# Mutating a minibinder against SAS complex subunit 4 domain-containing protein

The target is Something about silencing (SAS) complex subunit 4 domain-containing protein from Purpureocillium, possibly just one domain.

Target sequence: MDYTAEELANIKKRISENMASLAEKQRELDDILAFIARLESASLRQLAESASGSRKKRHLAEPKSVLEQKEEYEQKRVAMEQNIGRMWEKIHDLQEQERMLDGRQ

Starting binder: MSRRRFDEEDDEELLRFLRALLREFTPFFFAFWQNFRRNRNNPHHDPDHNPGHDPGTWRRIHKLFTKALRSYFRRYRAKRSKDRRRDR

In silico complex, binder last:
């Protein structure tokens, strides 16, 4: 075991790299959530138009496309949330390694 | 050699502060997301069984904290691009 200070610096660098990745993943999640919100608004307008007996009820092409996109993006949301969870697990592990090395000093 | 790059000490100090803040938040975010991970195959589990904590509040704090991280690292990457071009 050569250098505790070098190992500690490497762990701090890895924490910083994971902080950057976490910030990017949260930005991606925010984009996914914003798009889902737009799809929900579009879906609710289509439903309200159908309930009022509007002409949109008989237009065969579009309600499934919106619902299909919403389902796809919900799956993307779940996957990104799981990625963020894995990032926090990795950060937690790195911080525990950091504490152990700091305690040996 | 004591030649200092502009903002390098300020950036290091800010990063140290952000890492310290991260250390304070990690137990809460880790517990929150770990519970989320465990429950993805059991949608009937109560993710809100963390007494005294609103899950929406934790998501909001997480979003604010990661927005601060994103702002810092976006500025850092811009500086690195400039430094690489100036080295040429």
């Amino acid at each position: 075991m050569d250098y505790t200070a070098e190992e500690l610096a490497n762990i701090k660098k890895r924490i910083s790299e994971n902080m950057a990745s976490l910030a990017e993943k949260q930005r991606e999640l925010d984009d996914i959530l914003a798009f889902i919100a737009r799809l929900e608004s579009a879906s609710l307008r289509q439903l309200a138009e159908s309930a009022s007996g509007s002409r949109k009820k008989r237009h065969l092409a579009e309600p499934k496309s919106v619902l299909e996109q919403k389902e796809e993006y919900e799956q993307k949301r779940v996957a990104m949330e799981q990625n963020i969870g894995r990032m926090w697990e990795k950060i937690h592990d790195l911080q525990e390694q950091e504490r152990m090395l700091d305690g040996r000093q | 050699m004591s030649r200092r790059r502009f903002d390098e000490e300020d950036d290091e100090e800010l990063l140290r502060f952000l890492r310290a803040l991260l250390r304070e938040f990690t137990p809460f975010f880790f517990a929150f997301w770990q519970n989320f991970r465990r429950n993805r195959n059991n949608p009937h589990h109560d993710p809100d069984h963390n007494p005294g904590h609103d899950p929406g509040t934790w998501r909001r704090i997480h979003k604010l904290f990661t927005k601060a991280l994103r702002s810092y690292f976006r500025r850092y990457r811009a500086k690195r691009s400039k430094d690489r071009r100036r080295d040429r």

All structures and binding changes here are computed predictions, unconfirmed by measurement.

## L22I, F29Y, F73I

Binder L22 nestles among target M19, W88 and I91. Binder F29 touches target W88, and binder F73 meets target M19 and A20. Do these mutations render the binder less effective?

Result: Yes, far less effective, as predicted. No reliable pose emerges. Isoleucine branches close to the backbone and may fit poorly at 22 or 73. The starting binder remains the parent.

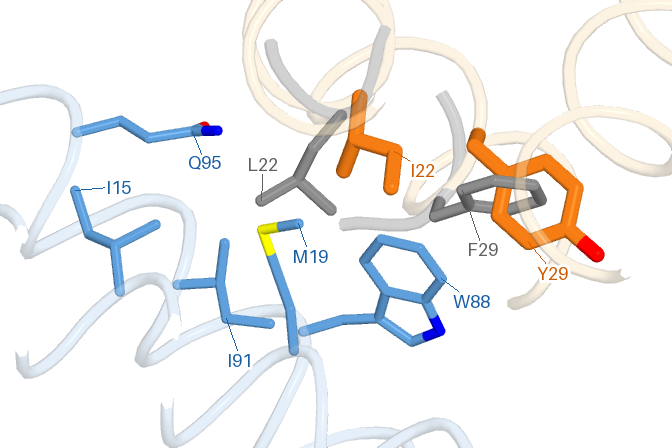
Binder L22I and F29Y near target M19, W88 and I91, with old side chains gray, new ones orange and target residues blue. Dashes in these pictures mark polar contacts in a single prediction; the text counts only contacts that most of the models share.

## R16A, F29Q, F30Y

Binder R16 has no lasting target contact, while F29 touches target W88 and binder F30 meets target E89 and H92. Is this design likely to strengthen binding?

Result: Yes, likely, and it becomes the parent. Binder Q29 and Y30 keep the same partners and A16 has none, so contacts don't explain the gain. Tyrosine's hydroxyl may suit its polar neighbours.

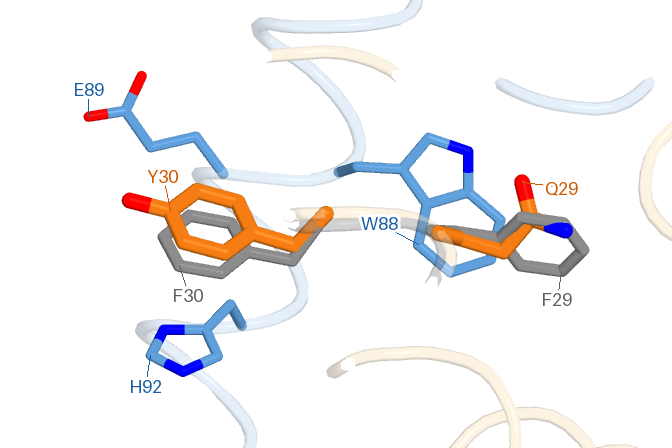
Binder F30Y and F29Q with target W88, E89 and H92.

## L22F, Q34N, F36Y

Binder L22 occupies the target's M19, W88 and I91 patch. Binder Q34 hydrogen-bonds to the backbone of target G85, and binder F36 leans against target E81. What's the verdict?

Result: Unfavourable, with much weaker predicted binding and an uncertain pose. Phenylalanine may crowd the patch, and the shorter asparagine may not reach the backbone.

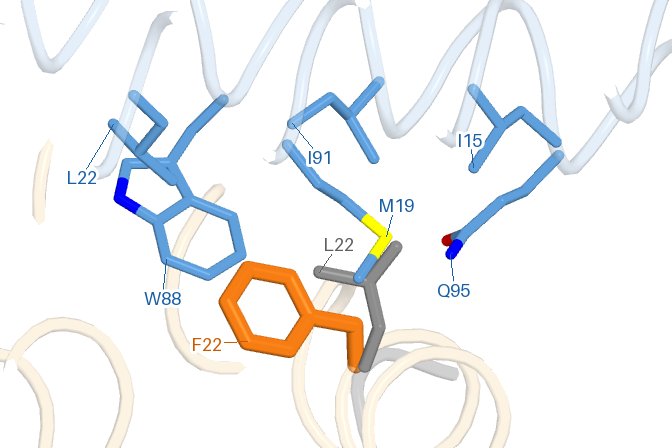
Binder L22F among target M19, W88 and I91.

## R37L, T66K, L69E

Binder R37 touches target Q82, near the like-charged target R86. Binder T66 contacts target L22, A23 and Q26, and binder L69 covers target M19. Is binding tightened or loosened?

Result: Greatly loosened, by the look of the model, which cannot place the binder reliably. Any relief of repulsion at 37 is probably outweighed by putting charges against the target's nonpolar L22 and M19.

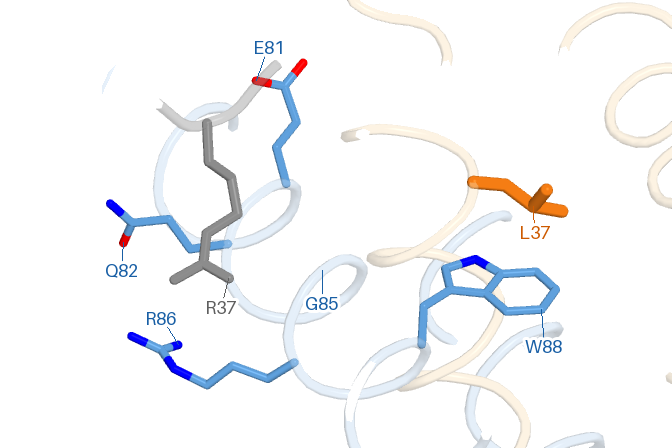
Binder R37L overlaid on the parent's pose, near target Q82 and R86.

## Y30V, Q34M, L69E

Binder Y30 lies against target E89 and H92. Binder Q34 bonds to the target's G85 backbone, and binder L69 touches target M19. Do these mutations make a weaker binder?

Result: Yes, far weaker in the prediction, with no dependable pose. Valine offers less surface than a ring, methionine cannot donate the hydrogen bond, and glutamate is a poor partner for methionine. Any could contribute.

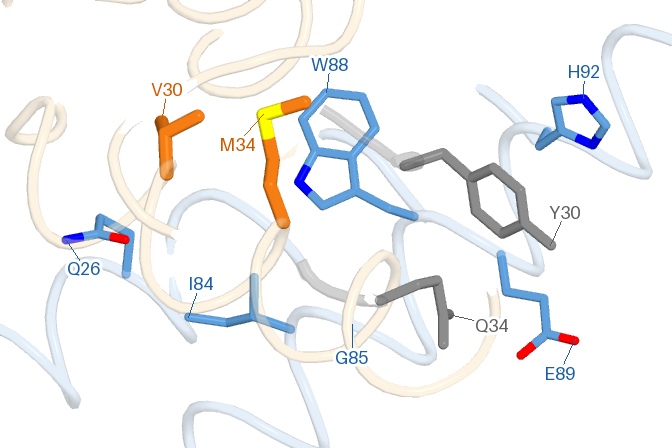
Binder Q34M and Y30V overlaid on the parent's pose, near target G85, E89 and H92.

## R19K, L69A, R70N

Binder R19 touches target K12 and M19, hydrogen-bonding to the K12 backbone. Binder L69 meets target M19, and binder R70 lies along target R27. Does this design bind less effectively?

Result: Yes, predicted binding falls sharply, and the pose is unresolved. Lysine keeps the charge but lacks arginine's broad hydrogen-bonding tip, while alanine probably leaves target M19 less covered.

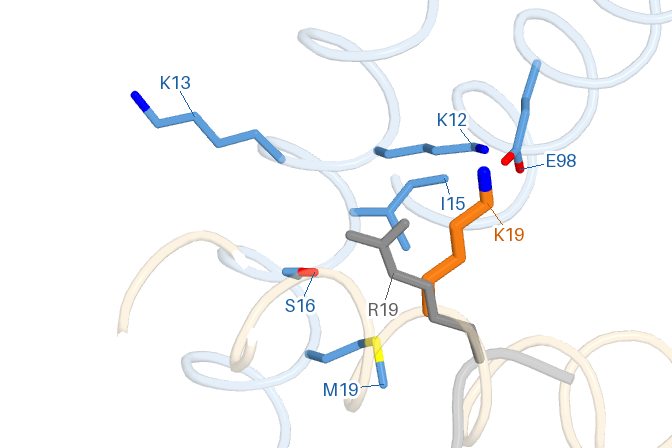
Binder R19K overlaid on the parent's pose, near target K12, S16 and M19.

## L22K, Q29I, F36I

Binder L22 contacts target M19, W88 and I91. Binder Q29 touches target W88, and binder F36 meets target E81. Are these mutations likely to strengthen binding?

Result: No, they probably weaken it greatly. No convincing complex forms. Burying lysine's charge in a hydrophobic patch is a plausible cause, though the isoleucines may also matter.

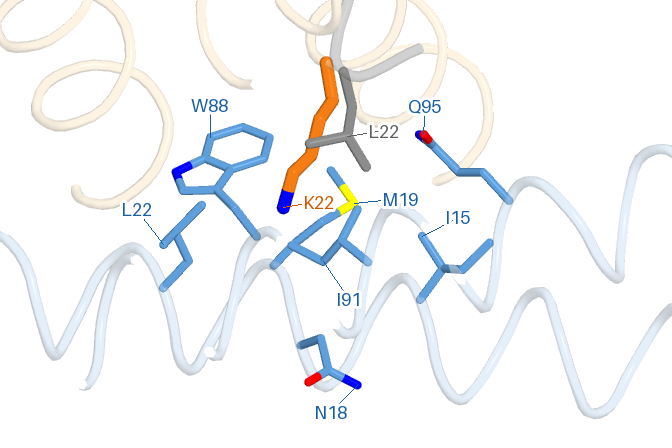
Binder L22K overlaid on the parent's pose, among target M19, W88 and I91.

## L15S, R19Y, Q29W

Binder L15 grazes target S16 and M19. Binder R19 contacts target K12 and M19, and binder Q29 touches target W88. What's the verdict on this combination?

Result: Unfavourable, with a large predicted loss. Binder S15 makes no lasting contact, W29 still meets target W88, and binder Y19 trades its old partners for a hydrogen bond to target E98. Binder L22 also loses target I91, and contacts on the binder's second helix rearrange. The new bond apparently cannot repay the lost packing.

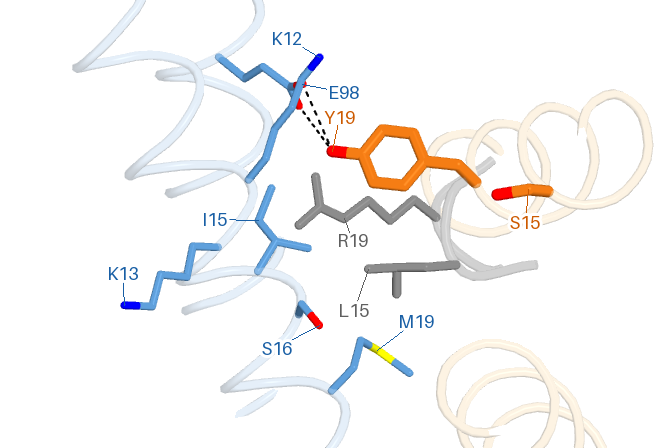
Binder R19Y and L15S near target K12, S16, M19 and E98.

## E9A, L22A, R23D

Binder E9 has no regular partner, L22 fills the target's hydrophobic patch, and binder R23 forms a salt bridge with target E98. With these mutations, is binding tightened or loosened?

Result: Much loosened, going by the prediction, with the binder's position left unclear. Alanine probably leaves a gap, and aspartate would repel target E98.

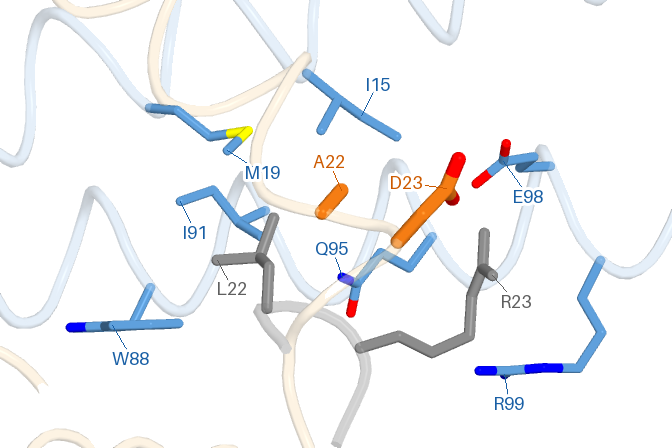
Binder L22A and R23D overlaid on the parent's pose, near target M19, W88, I91 and E98.

## L22A, Q34K, R40Q

Binder L22 touches target M19, W88 and I91, and binder Q34 bonds to the target's G85 backbone. R40, in a binder loop, brushes target V78. Does this make the binder weaker?

Result: Yes, much weaker as modelled. Binder A22 retains only target M19, binder K34 just grazes target E89, and binder Q40 has no stable contact. The pose shifts: binder L15 and L18 engage target S16 and M19 respectively, while binder R19 loses its backbone bond and R23 its salt bridge. Leucine's bulk may help hold the binder in register.

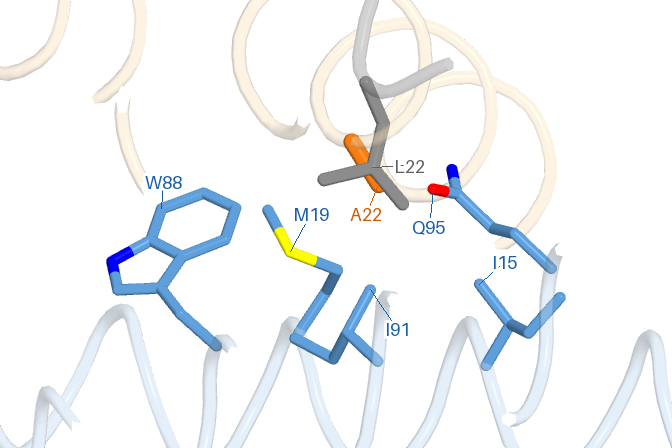
Binder L22A with target M19, W88 and I91.

## R37Q, K63A, F65M

Binder R37 sits by target Q82 and R86. Binder K63 forms a salt bridge with target D30, and binder F65 skims target W88. Do these mutations render the binder less effective?

Result: Yes, far less effective in the model, which finds no trustworthy pose. The old contacts don't single out a cause, though phenylalanine at 65 may help brace the binder's helices.

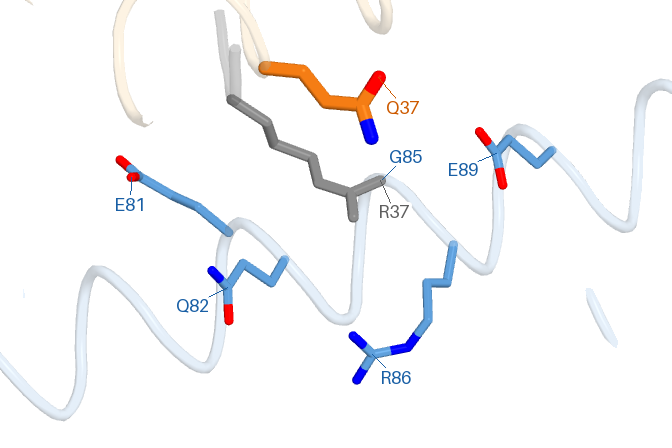
Binder R37Q near target Q82, R86 and E89.

## L18Y, R37Q, R70Q

Binder L18 lightly contacts target M19. Binder R37 lies near target Q82 and R86, and binder R70 touches target R27. Is this design likely to strengthen binding?

Result: No, it probably weakens it severely, and the pose is indeterminate. Removing two arginines from beside target arginines looks helpful, so tyrosine may be too bulky at 18, or binder R37 may have a useful role.

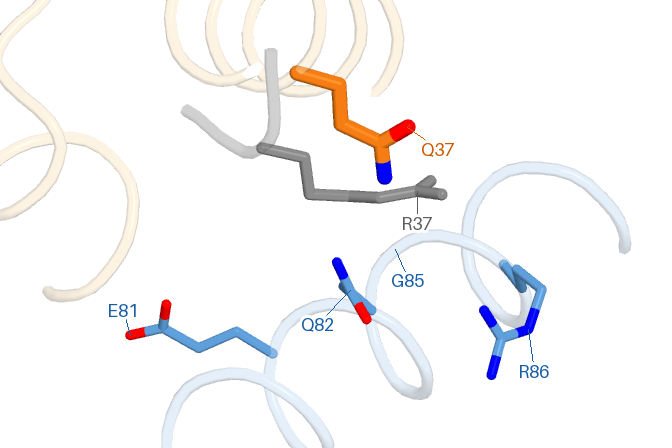
Binder R37Q near target E81, Q82 and R86.

## R19Q, R70D, F73D

Binder R19 contacts target K12 and M19, binder R70 meets target R27, and binder F73 covers target M19 and A20. What's the verdict here?

Result: Unfavourable, with far weaker computed binding and no settled pose. Aspartate could complement target R27, but at 73 it puts charge against a nonpolar surface. Glutamine at 19 may also fall short of arginine's partners.

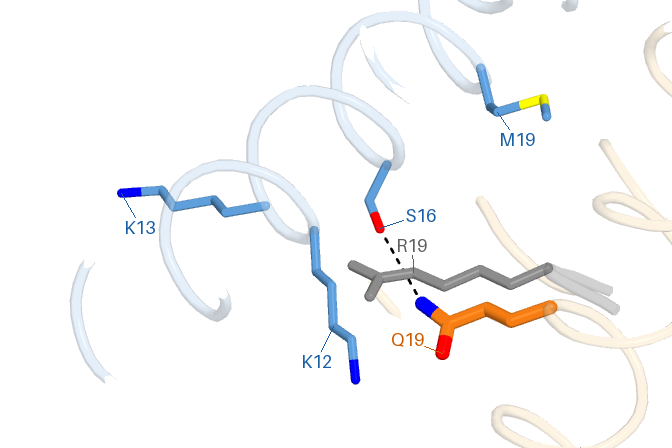
Binder R19Q near target K12, S16 and M19.

## R40H, K63I, R70D

Binder R40 brushes target V78, binder K63 pairs with target D30, and binder R70 lies against target R27. Is binding tightened or loosened?

Result: Tightened, by the look of the prediction, and this design becomes the parent. Binder D70 forms a salt bridge with target R27, and binder H40 rests against target V78. Binder I63 gives up its salt bridge and only grazes target Q26, with which binder H62 loses some packing.

Replacing like charges with an opposite pair is an appealing explanation, but no design isolates it. R70D's earlier setback may therefore have come from R19Q or F73D.

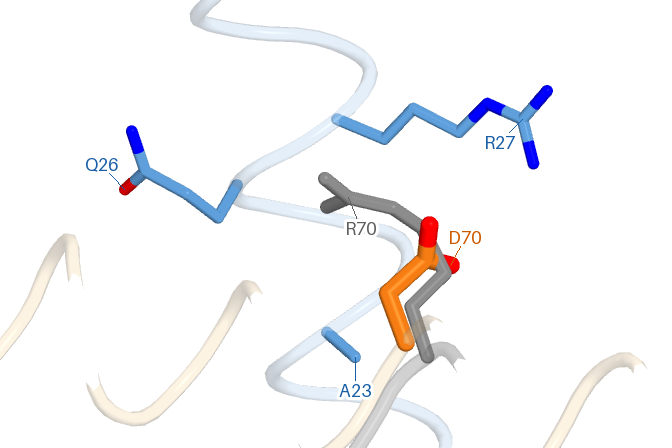
Binder R70D with target A23, Q26 and R27.

## R19F, T26S, T66R

Binder R19 hydrogen-bonds to target S16 and the K12 backbone. Binder T26 touches target W88, I91 and H92 and hydrogen-bonds to target Q95. Binder T66 meets target L22 and Q26. Do these mutations make a weaker binder?

Result: Yes, far weaker by prediction, with no credible placement. Phenylalanine cannot make arginine's hydrogen bonds, serine lacks threonine's methyl for packing, and arginine may crowd position 66.

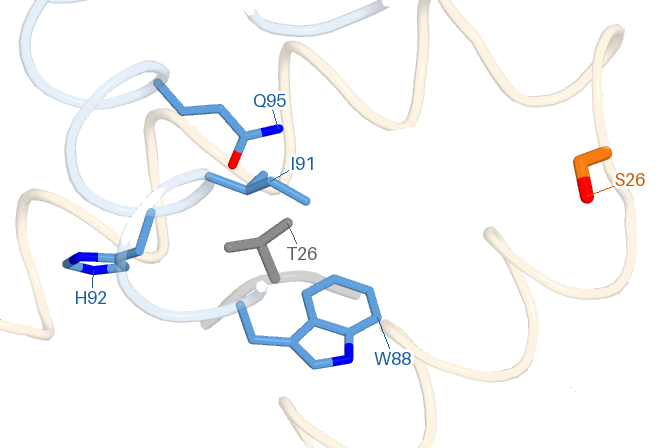
Binder T26S overlaid on the parent's pose, near target W88, I91, H92 and Q95.

## W58Y, L69F, D70R

Binder W58 has no sustained target contact. Binder L69 touches target M19, and binder D70 pairs with target R27. Does this design render the binder less effective?

Result: Yes, predicted binding drops steeply, and the pose is in doubt. Arginine forfeits the salt bridge, but earlier parents tolerated it. Crowding at 69 or disturbed internal packing at 58 probably contributes too.

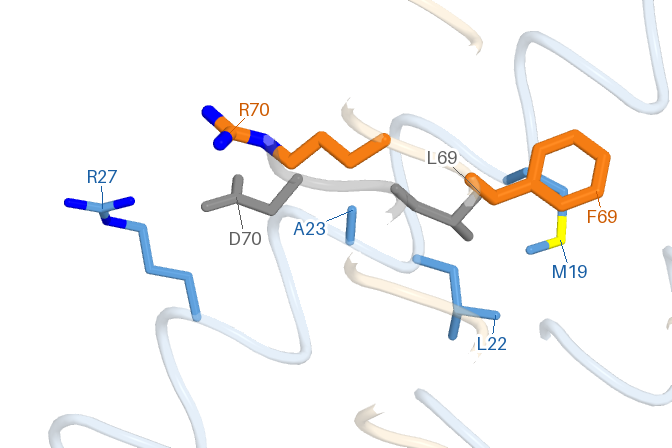
Binder D70R and L69F near target M19 and R27.

## What does this target want from a binder?

The best design, which has a confidently modelled interface, carries R16A, F29Q, F30Y, R40H, K63I and R70D.

Final sequence: MSRRRFDEEDDEELLAFLRALLREFTPFQYAFWQNFRRNHNNPHHDPDHNPGHDPGTWRRIHILFTKALDSYFRRYRAKRSKDRRRDR

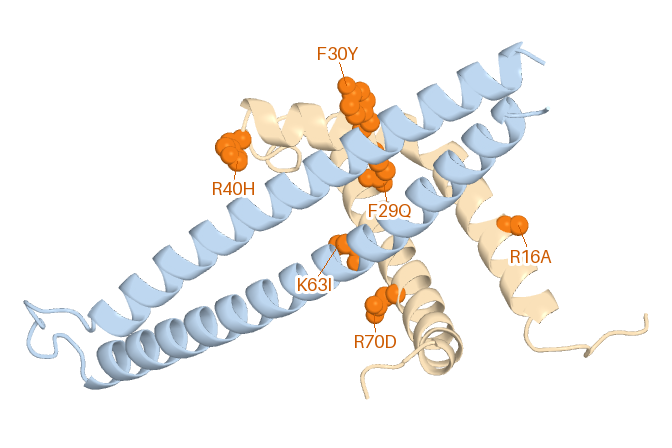
The final complex, with the target pale blue, the binder pale orange and side chains differing from the start as orange spheres.

Because mutations always came in threes, preferences at single positions are inferences.

The predictions favor hydrophobic cover around target M19, W88 and I91, from leucines at binder 22 and 69 and phenylalanine at 73. Every design changing one of these fared far worse. Binder W33, never mutated, spans target E81, I84, G85 and W88. Compact threonines appear to suit binder 26 and 66, with glutamine at 29, tyrosine at 30 and histidine at 40 beside target V78.

Around this core, the models favor matched polar groups. Binder R19 and H62 supply hydrogen bonds, while binder R23, R37, R59 and D70 form salt bridges with target E98, E89, E81 and R27, respectively. The bridge to target D30 seems dispensable.

The predictions argue against putting charge on the hydrophobic patch, resizing or reshaping its leucines, reversing the charge at binder 23, or replacing binder R19, even with lysine.